A nanobody meeting a surface of aliphatic side chains, scattered charges and exposed backbone has a chemical balance to strike: it must cover the nonpolar patches without leaving polar groups buried and unpaired. The surface here belonged to the ferredoxin subunit of nitrite reductase and ring-hydroxylating dioxygenase from Sulfolobaceae. All structures were computed, and each outcome reflects a prediction about the interface, not a measured affinity.

Target sequence: MPWYKRIINQIITADQLFHFYIPVSGLKSVIVDRPEMRVGEKKKVLIGDKEILLFYLGGDRYLAFDSKCPHLGCDLSKVGVLIREELVCQCHFSHFSVVDGRPIKGASKRPIRVYPVKVEGGKLILG

Starting nanobody: QVQLQESGGGLVQAGGSLRLSCTVSGRPFSNAVMGWFRQAAGKGREFVAAMTWLFGTTYHTDSVKGRFTISKDSAKNTMYLQMNSLKPEDTAVYYCAHGLAKRGRFLPENVDNWGQGTQVTVSS

Predicted starting complex, target first:
């Protein structure tokens, strides 16, 4: 098997990510290479010391969250799904707004962290 | 930076219609909220309508619900406010706004970028 295929589902390490780091308008932003993803795919990526769950929606559209459900720590890279504007953890069916991470229904009373994300200059910018 | 430019304001008789436009330059974050606020003379800025940028879910304040419709044209990076059945009480400066919602609300303190404003005047 070609070496590059065995890394498709691996965590992207921090040393692959730091070409440029500048705060924008007083906010701290992280600039990373776009991971290779198919439309509808989710990946857990390591950015700094944080494991971030990334969804690719096609074009320049991404969503980014904490990788662990705030209820009991279920790994959303395994049990998280997007349904419309909601992230759903299938462990206990917690639903979170993709806009601000607020709990909508289900088990969790705590919000999930949503990382603002955009594509600029062919890179991902996380806020 | 995201920059916003409004157009489409003016003078209209009660019962009339106007469509405001807000051209967006720069790249909003995927979870951004875009919206319209208005400010009547001597009053604070009040929420009118908003939409989620990525998915286009819309919200309207009760006093404009059924009369105003927020929409966007993603190809033109332009947001619209269609205002129908206008009343003298709708007279205000209308501001396009961009920011991140918190706890399900989009308040003036959550706005990161404002447009310059466009005057809407509704005569009796």

Residues are numbered sequentially along each chain, not by an antibody scheme. In the starting model, the binder's CDR1 lay against the target strand carrying Val117 and Lys118, CDR2 reached target Leu63 and Glu85, and CDR3 ran beside target Asp100. A script chose the substitutions, and each candidate was compared with its parent, the best design up to that point.

The first candidate carried p.Lys102Glu in CDR3, where the lysine only grazed target Asp100. Predicted affinity fell sharply. No reliable pose emerged, so there were no new contacts to examine. The charge reversal may have set a carboxylate against that of Asp100, although so faint an original contact hardly explains the size of the loss.

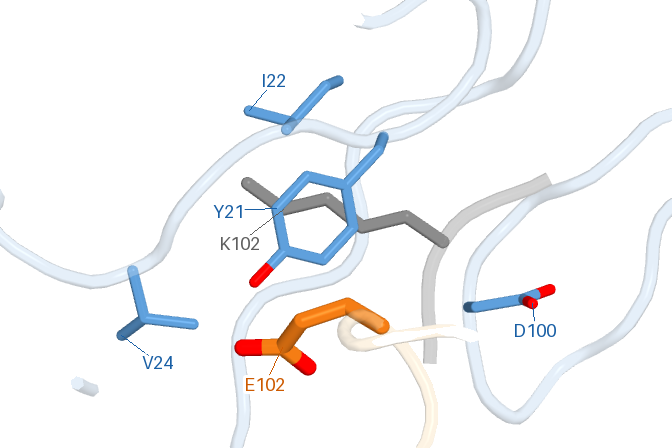
The p.Lys102Glu site with target Tyr21, Ile22, Val24 and Asp100, showing the old side chain in gray, the new one in orange and target residues in blue. Each close-up shows one of several predicted models, with close polar atoms joined by dashes; the text counts only contacts that most of the models share.

The neighboring CDR3 alanine, which brushed target Val99 and Asp100, was enlarged by p.Ala101Leu. The predicted effect was neutral. Leucine rested more fully against both residues, but at this partly polar spot the extra contact apparently brought no net benefit. The alanine stayed.

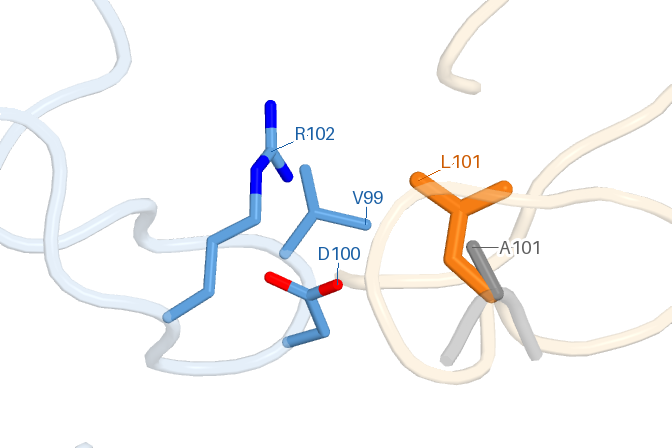
The p.Ala101Leu substitution beside target Val99, Asp100 and Arg102.

In CDR1, p.Asn31Leu replaced an amide that hydrogen-bonded to the backbone of target Val99 while nestling among Val99, Val114 and Pro116. This candidate was expected to be a much weaker binder, and it could not be placed on the target with confidence. Leucine is close to asparagine in size and might seem suited to those nonpolar neighbors, but it probably left the backbone group covered and without a partner.

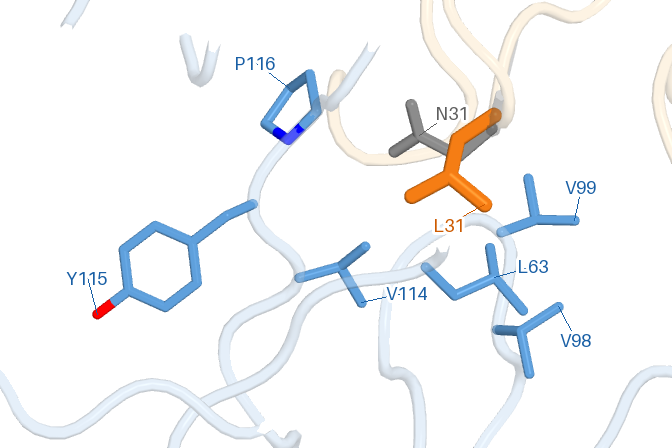
The p.Asn31Leu variant laid onto the parent's pose, near target Val98, Val99, Val114 and Pro116.

With p.Phe55Glu, an acid took the place of a CDR2 ring that lay against target Leu63, Glu85 and Val98. The predicted effect was strongly negative, and the model settled on no dependable binding mode. A carboxylate here would likely be costly to strip of water, and could also be repelled by Glu85.

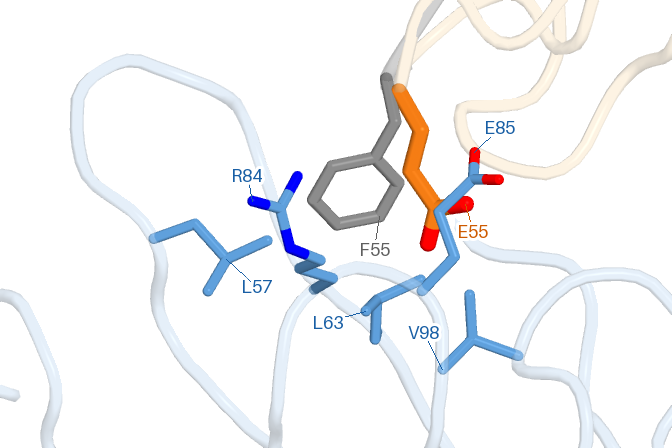
The p.Phe55Glu variant overlaid on the parent's pose, with target Leu57, Leu63, Arg84, Glu85 and Val98.

The substitution p.Arg103Gly removed the side chain of a CDR3 residue that hydrogen-bonded to target Asp100 through its own backbone. Predicted affinity rose, and this candidate became the parent. Glycine kept the backbone bond, while binder Leu54 gained a contact with target Leu57. The arginine side chain had no evident job, and its bulk or its charge near target Arg102 may have hindered the fit.

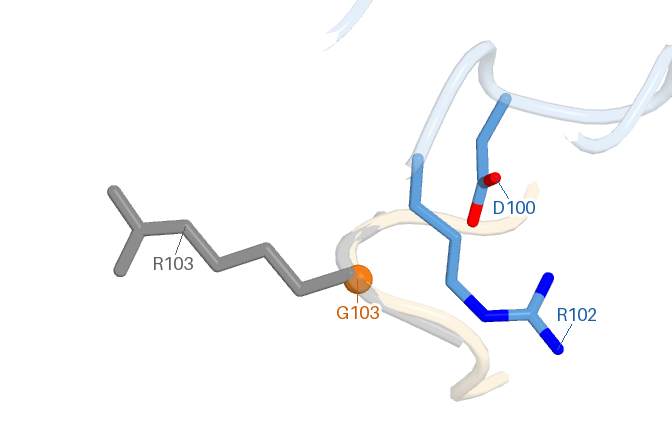
The p.Arg103Gly substitution next to target Asp100 and Arg102.

On this new parent, p.Ser30Tyr altered a CDR1 serine whose hydroxyl bonded to the backbone of target Tyr62 and Val117, and whose own backbone also paired with Val117. A steep fall in predicted affinity followed. The candidate had no trustworthy pose. Tyrosine also offers a hydroxyl, but at the far end of a large ring, which presumably could not fit where the two chains ran so close.

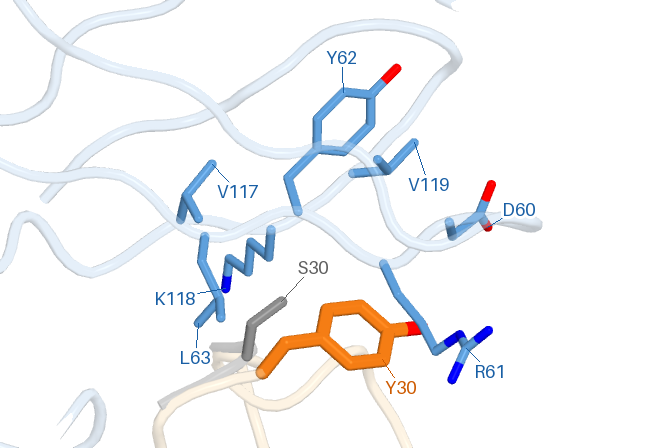
The p.Ser30Tyr variant superimposed on the parent's pose, among target Arg61, Tyr62, Leu63, Val117 and Lys118.

Position 55 was revisited with p.Phe55Arg; in the current parent, the ring touched target Leu57, Leu63, Glu85 and Val98. The result was expected to be a far weaker binder. Its placement was too uncertain to read contacts from. Arginine could in principle have paired with Glu85, so the loss with either charge suggested that this patch mainly needed a nonpolar partner.

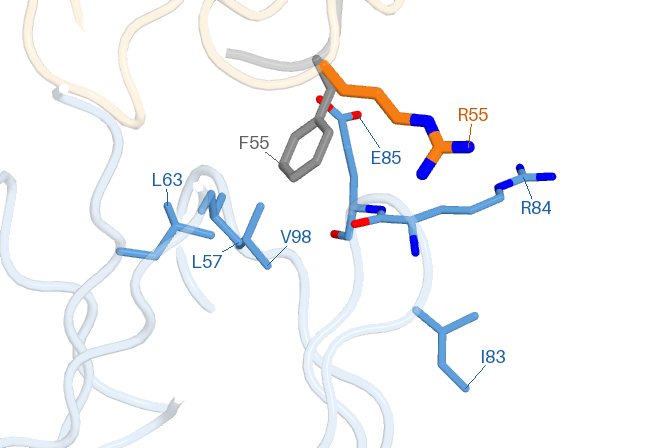
The p.Phe55Arg variant laid onto the parent's pose, with target Leu57, Leu63, Arg84, Glu85 and Val98.

Another candidate, p.Ser30Asp, put a short acid in place of the serine that bonded to the backbone of target Tyr62 and Val117. The predicted effect was negative, though less severe than with tyrosine. Aspartate retained the bond to Tyr62 and the backbone pairing with Val117, but lost the side-chain bond to Val117; a new contact between binder Arg27 and target Lys118 did not compensate. A hydroxyl can both donate and accept hydrogen bonds, whereas a carboxylate only accepts, which may be why the compact serine suited this site.

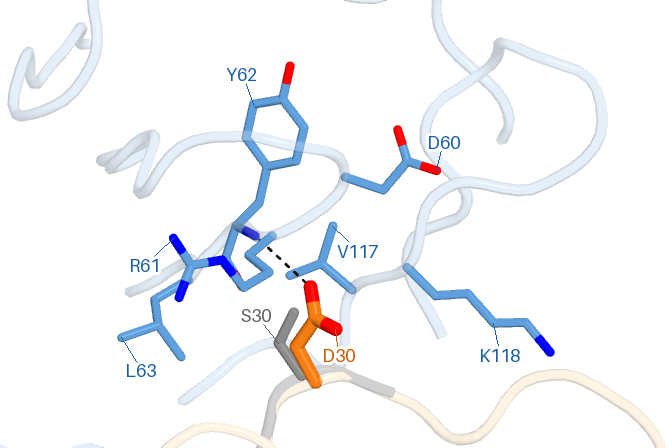
The p.Ser30Asp substitution near target Asp60, Tyr62, Val117 and Lys118.

Also in CDR1, p.Arg27His exchanged an arginine that formed a salt bridge with target Asp60 and used its backbone to bond to target Lys118. Predicted affinity held roughly steady. Histidine gave up the salt bridge, kept the backbone bond and leaned on target Glu120, while binder Phe55 lost touch with target Leu63. Either the salt bridge contributed little, as is common for solvent-exposed ones, or the new contact offset it. The parent kept its arginine.

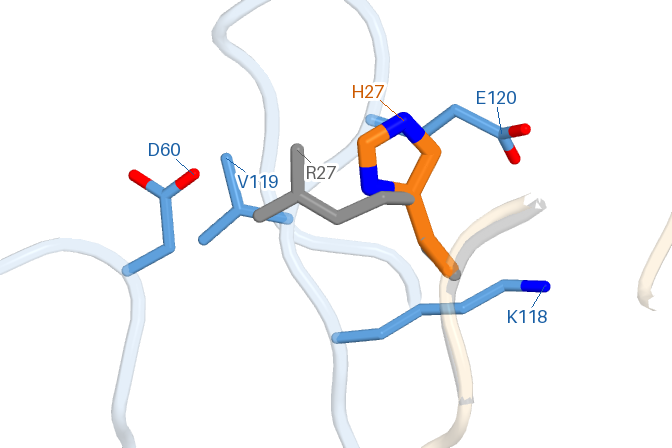
The p.Arg27His substitution with target Asp60, Lys118, Val119 and Glu120.

The substitution p.Asp112Leu changed a CDR3 residue that had no persistent contact with the target. This candidate was expected to be a stronger binder and took over as parent, with Gly103 carried along. The leucine met target Leu27, as did binder Phe29, which drew away from target Gly127. Gln1 of the binder's framework also gained a hydrogen bond to target Ser25. Replacing an idle charge with a nonpolar group seemed to have built a small hydrophobic cluster that widened the interface.

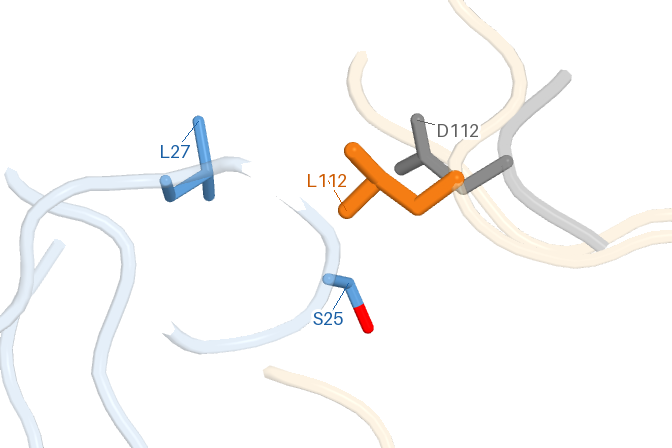
The p.Asp112Leu substitution beside target Ser25 and Leu27.

Back in CDR2, p.Thr57Asn swapped out a threonine that hydrogen-bonded to target Glu85. Predicted affinity fell. Asparagine still bonded to Glu85, and binder Arg27 even added a bond to the backbone of target Val119, so the contacts did not explain the decline. Threonine's branched shape may have supported the loop better.

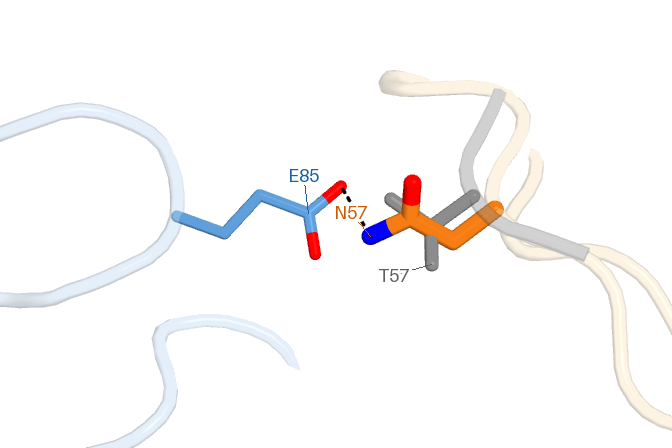
The p.Thr57Asn substitution facing target Glu85.

A methyl group was added by p.Gly103Ala, at the glycine whose backbone bonded to target Asp100. The candidate was expected to bind about as well as its parent, which was retained. Alanine preserved the backbone bond. This suggested that the earlier gain at this position came from shedding arginine, and not from a conformation open only to glycine.

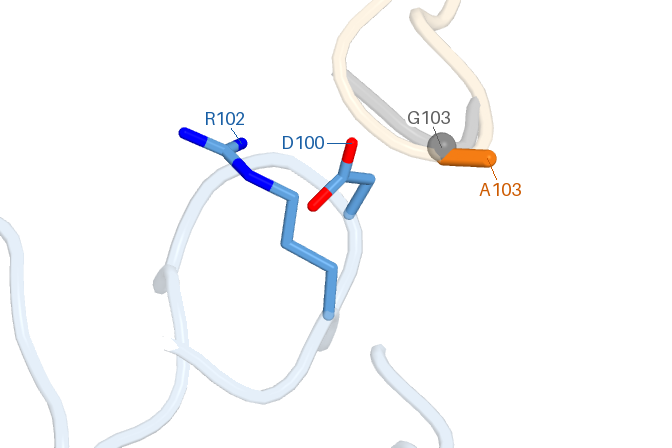
The p.Gly103Ala substitution alongside target Asp100 and Arg102.

The substitution p.Leu100Gly stripped away a CDR3 side chain that sat against target Pro116. Its predicted effect was large and negative. Glycine made no lasting contact, and the binder also lost the links from its Gln1 to target Ser25 and from its Phe29 to target Leu27, although its Lys102 picked up target His19. Such scattered changes implied that the leucine braced the surrounding loops as well as covering the proline.

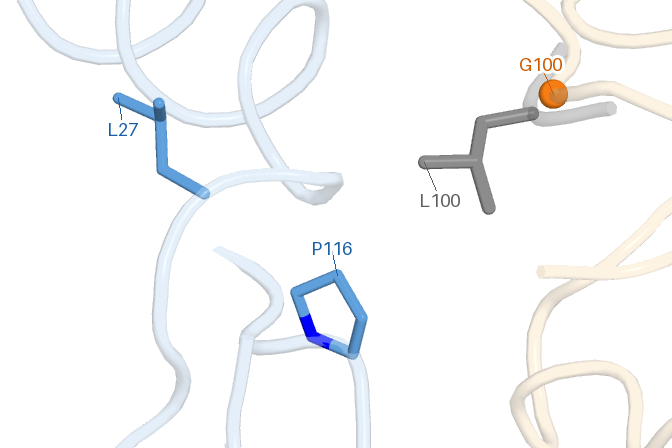
The p.Leu100Gly substitution near target Leu27 and Pro116.

Next, p.Arg27His was tried on the parent containing Leu112, where the arginine still paired with target Asp60 and made its backbone bond to target Lys118. Once more, predicted affinity was essentially unchanged. Histidine again kept the backbone bond and touched target Glu120, and this time binder Gln1 lost its bond to target Ser25. Agreement across the two backgrounds strengthened the inference that the salt bridge was replaceable. Arginine nevertheless remained in the parent.

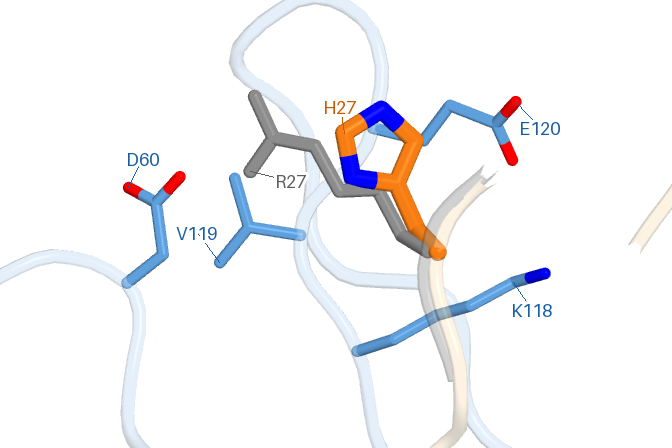
The p.Arg27His substitution in the Leu112 background, with target Asp60, Lys118, Val119 and Glu120.

With p.Leu112Thr, a shorter, more polar residue replaced the leucine that touched target Leu27. The candidate was expected to be a weaker binder. Threonine made no stable contact, and binder Phe29 also parted from target Leu27. Since both aspartate and threonine ranked below leucine, this position probably needed nonpolar reach, beyond the mere absence of charge.

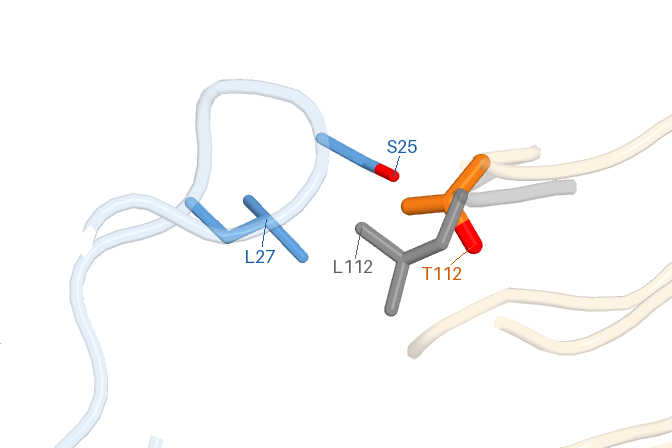
The p.Leu112Thr substitution beside target Ser25 and Leu27.

In CDR2, p.Leu54Ser shortened a side chain that lay across target Leu57, Arg61 and Leu63. Predicted affinity dropped. Serine only skimmed Arg61 and reached neither leucine, and the bond from binder Gln1 to target Ser25 disappeared. The small polar group likely left this hydrophobic patch uncovered.

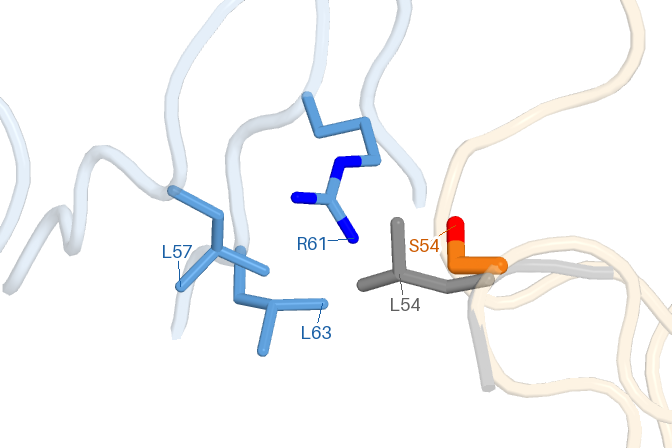
The p.Leu54Ser substitution with target Leu57, Arg61 and Leu63.

The substitution p.Phe29Ile replaced a CDR1 ring seated among target Leu27, Pro116, Val117 and Lys118. The predicted effect was heavily negative. Isoleucine touched only Pro116 and Lys118. Binder Arg27 gained some surface contact with target Asp60, but its backbone bond to Lys118 was lost, along with the backbone pairing of binder Ser30 with Val117 and the bond from binder Gln1 to target Ser25. Hydrophobicity alone was apparently insufficient: the broad ring seemed to fill the site and hold CDR1 in register with the target strand.

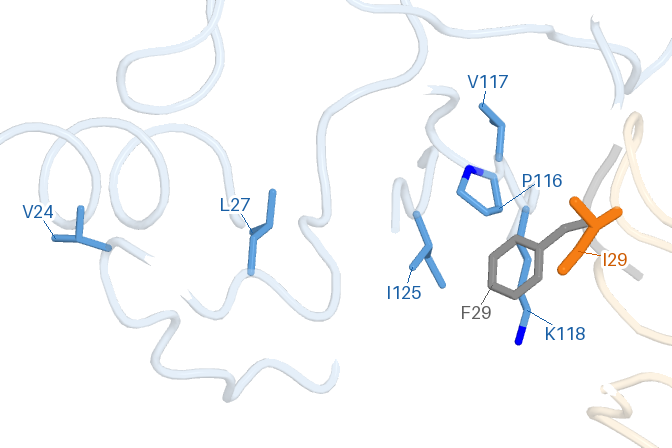
The p.Phe29Ile substitution among target Val24, Leu27, Pro116, Val117, Lys118 and Ile125.

The best design overall combined p.Arg103Gly and p.Asp112Leu. It was expected to be a much stronger binder than the starting nanobody, though its modelled interface was only moderately confident.

Final nanobody: QVQLQESGGGLVQAGGSLRLSCTVSGRPFSNAVMGWFRQAAGKGREFVAAMTWLFGTTYHTDSVKGRFTISKDSAKNTMYLQMNSLKPEDTAVYYCAHGLAKGGRFLPENVLNWGQGTQVTVSS

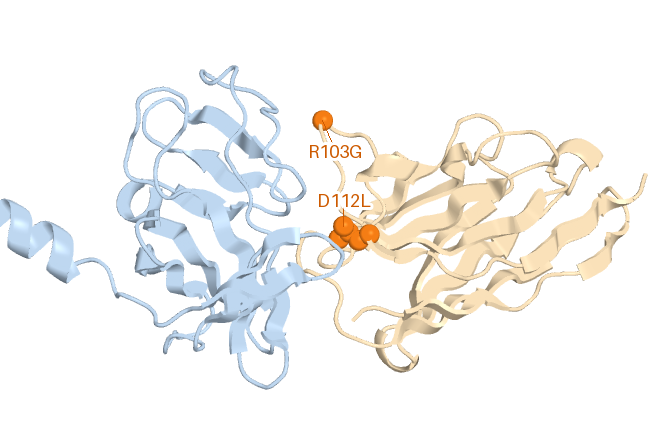
The whole final complex, with the target in pale blue, the binder in pale orange and the side chains that differ from the start as orange spheres.

For this target, the predictions favored well-fitted nonpolar side chains around a core of hydrogen bonds to backbone. On one side, binder Phe29, Leu100 and Leu112 together covered target Leu27 and Pro116, with the aromatic ring preferred at position 29. On the other, binder Leu54 and Phe55 covered the patch running from target Leu57 and Leu63 to Val98. Between them, the small polar Ser30 and Asn31 of the binder satisfied the backbone of target Tyr62, Val117 and Val99, while threonine at binder position 57 was the preferred partner for target Glu85.

Binder position 103 did best with a small residue, glycine or alanine, leaving its backbone to bond to target Asp100. There was latitude at binder positions 27 and 101, where histidine and leucine were tolerated, respectively. The predictions argued against either charge at binder position 55, an acid at 102, bulk or an acid at 30, the loss of the polar amide at 31, and smaller side chains at 29, 54, 100 or 112.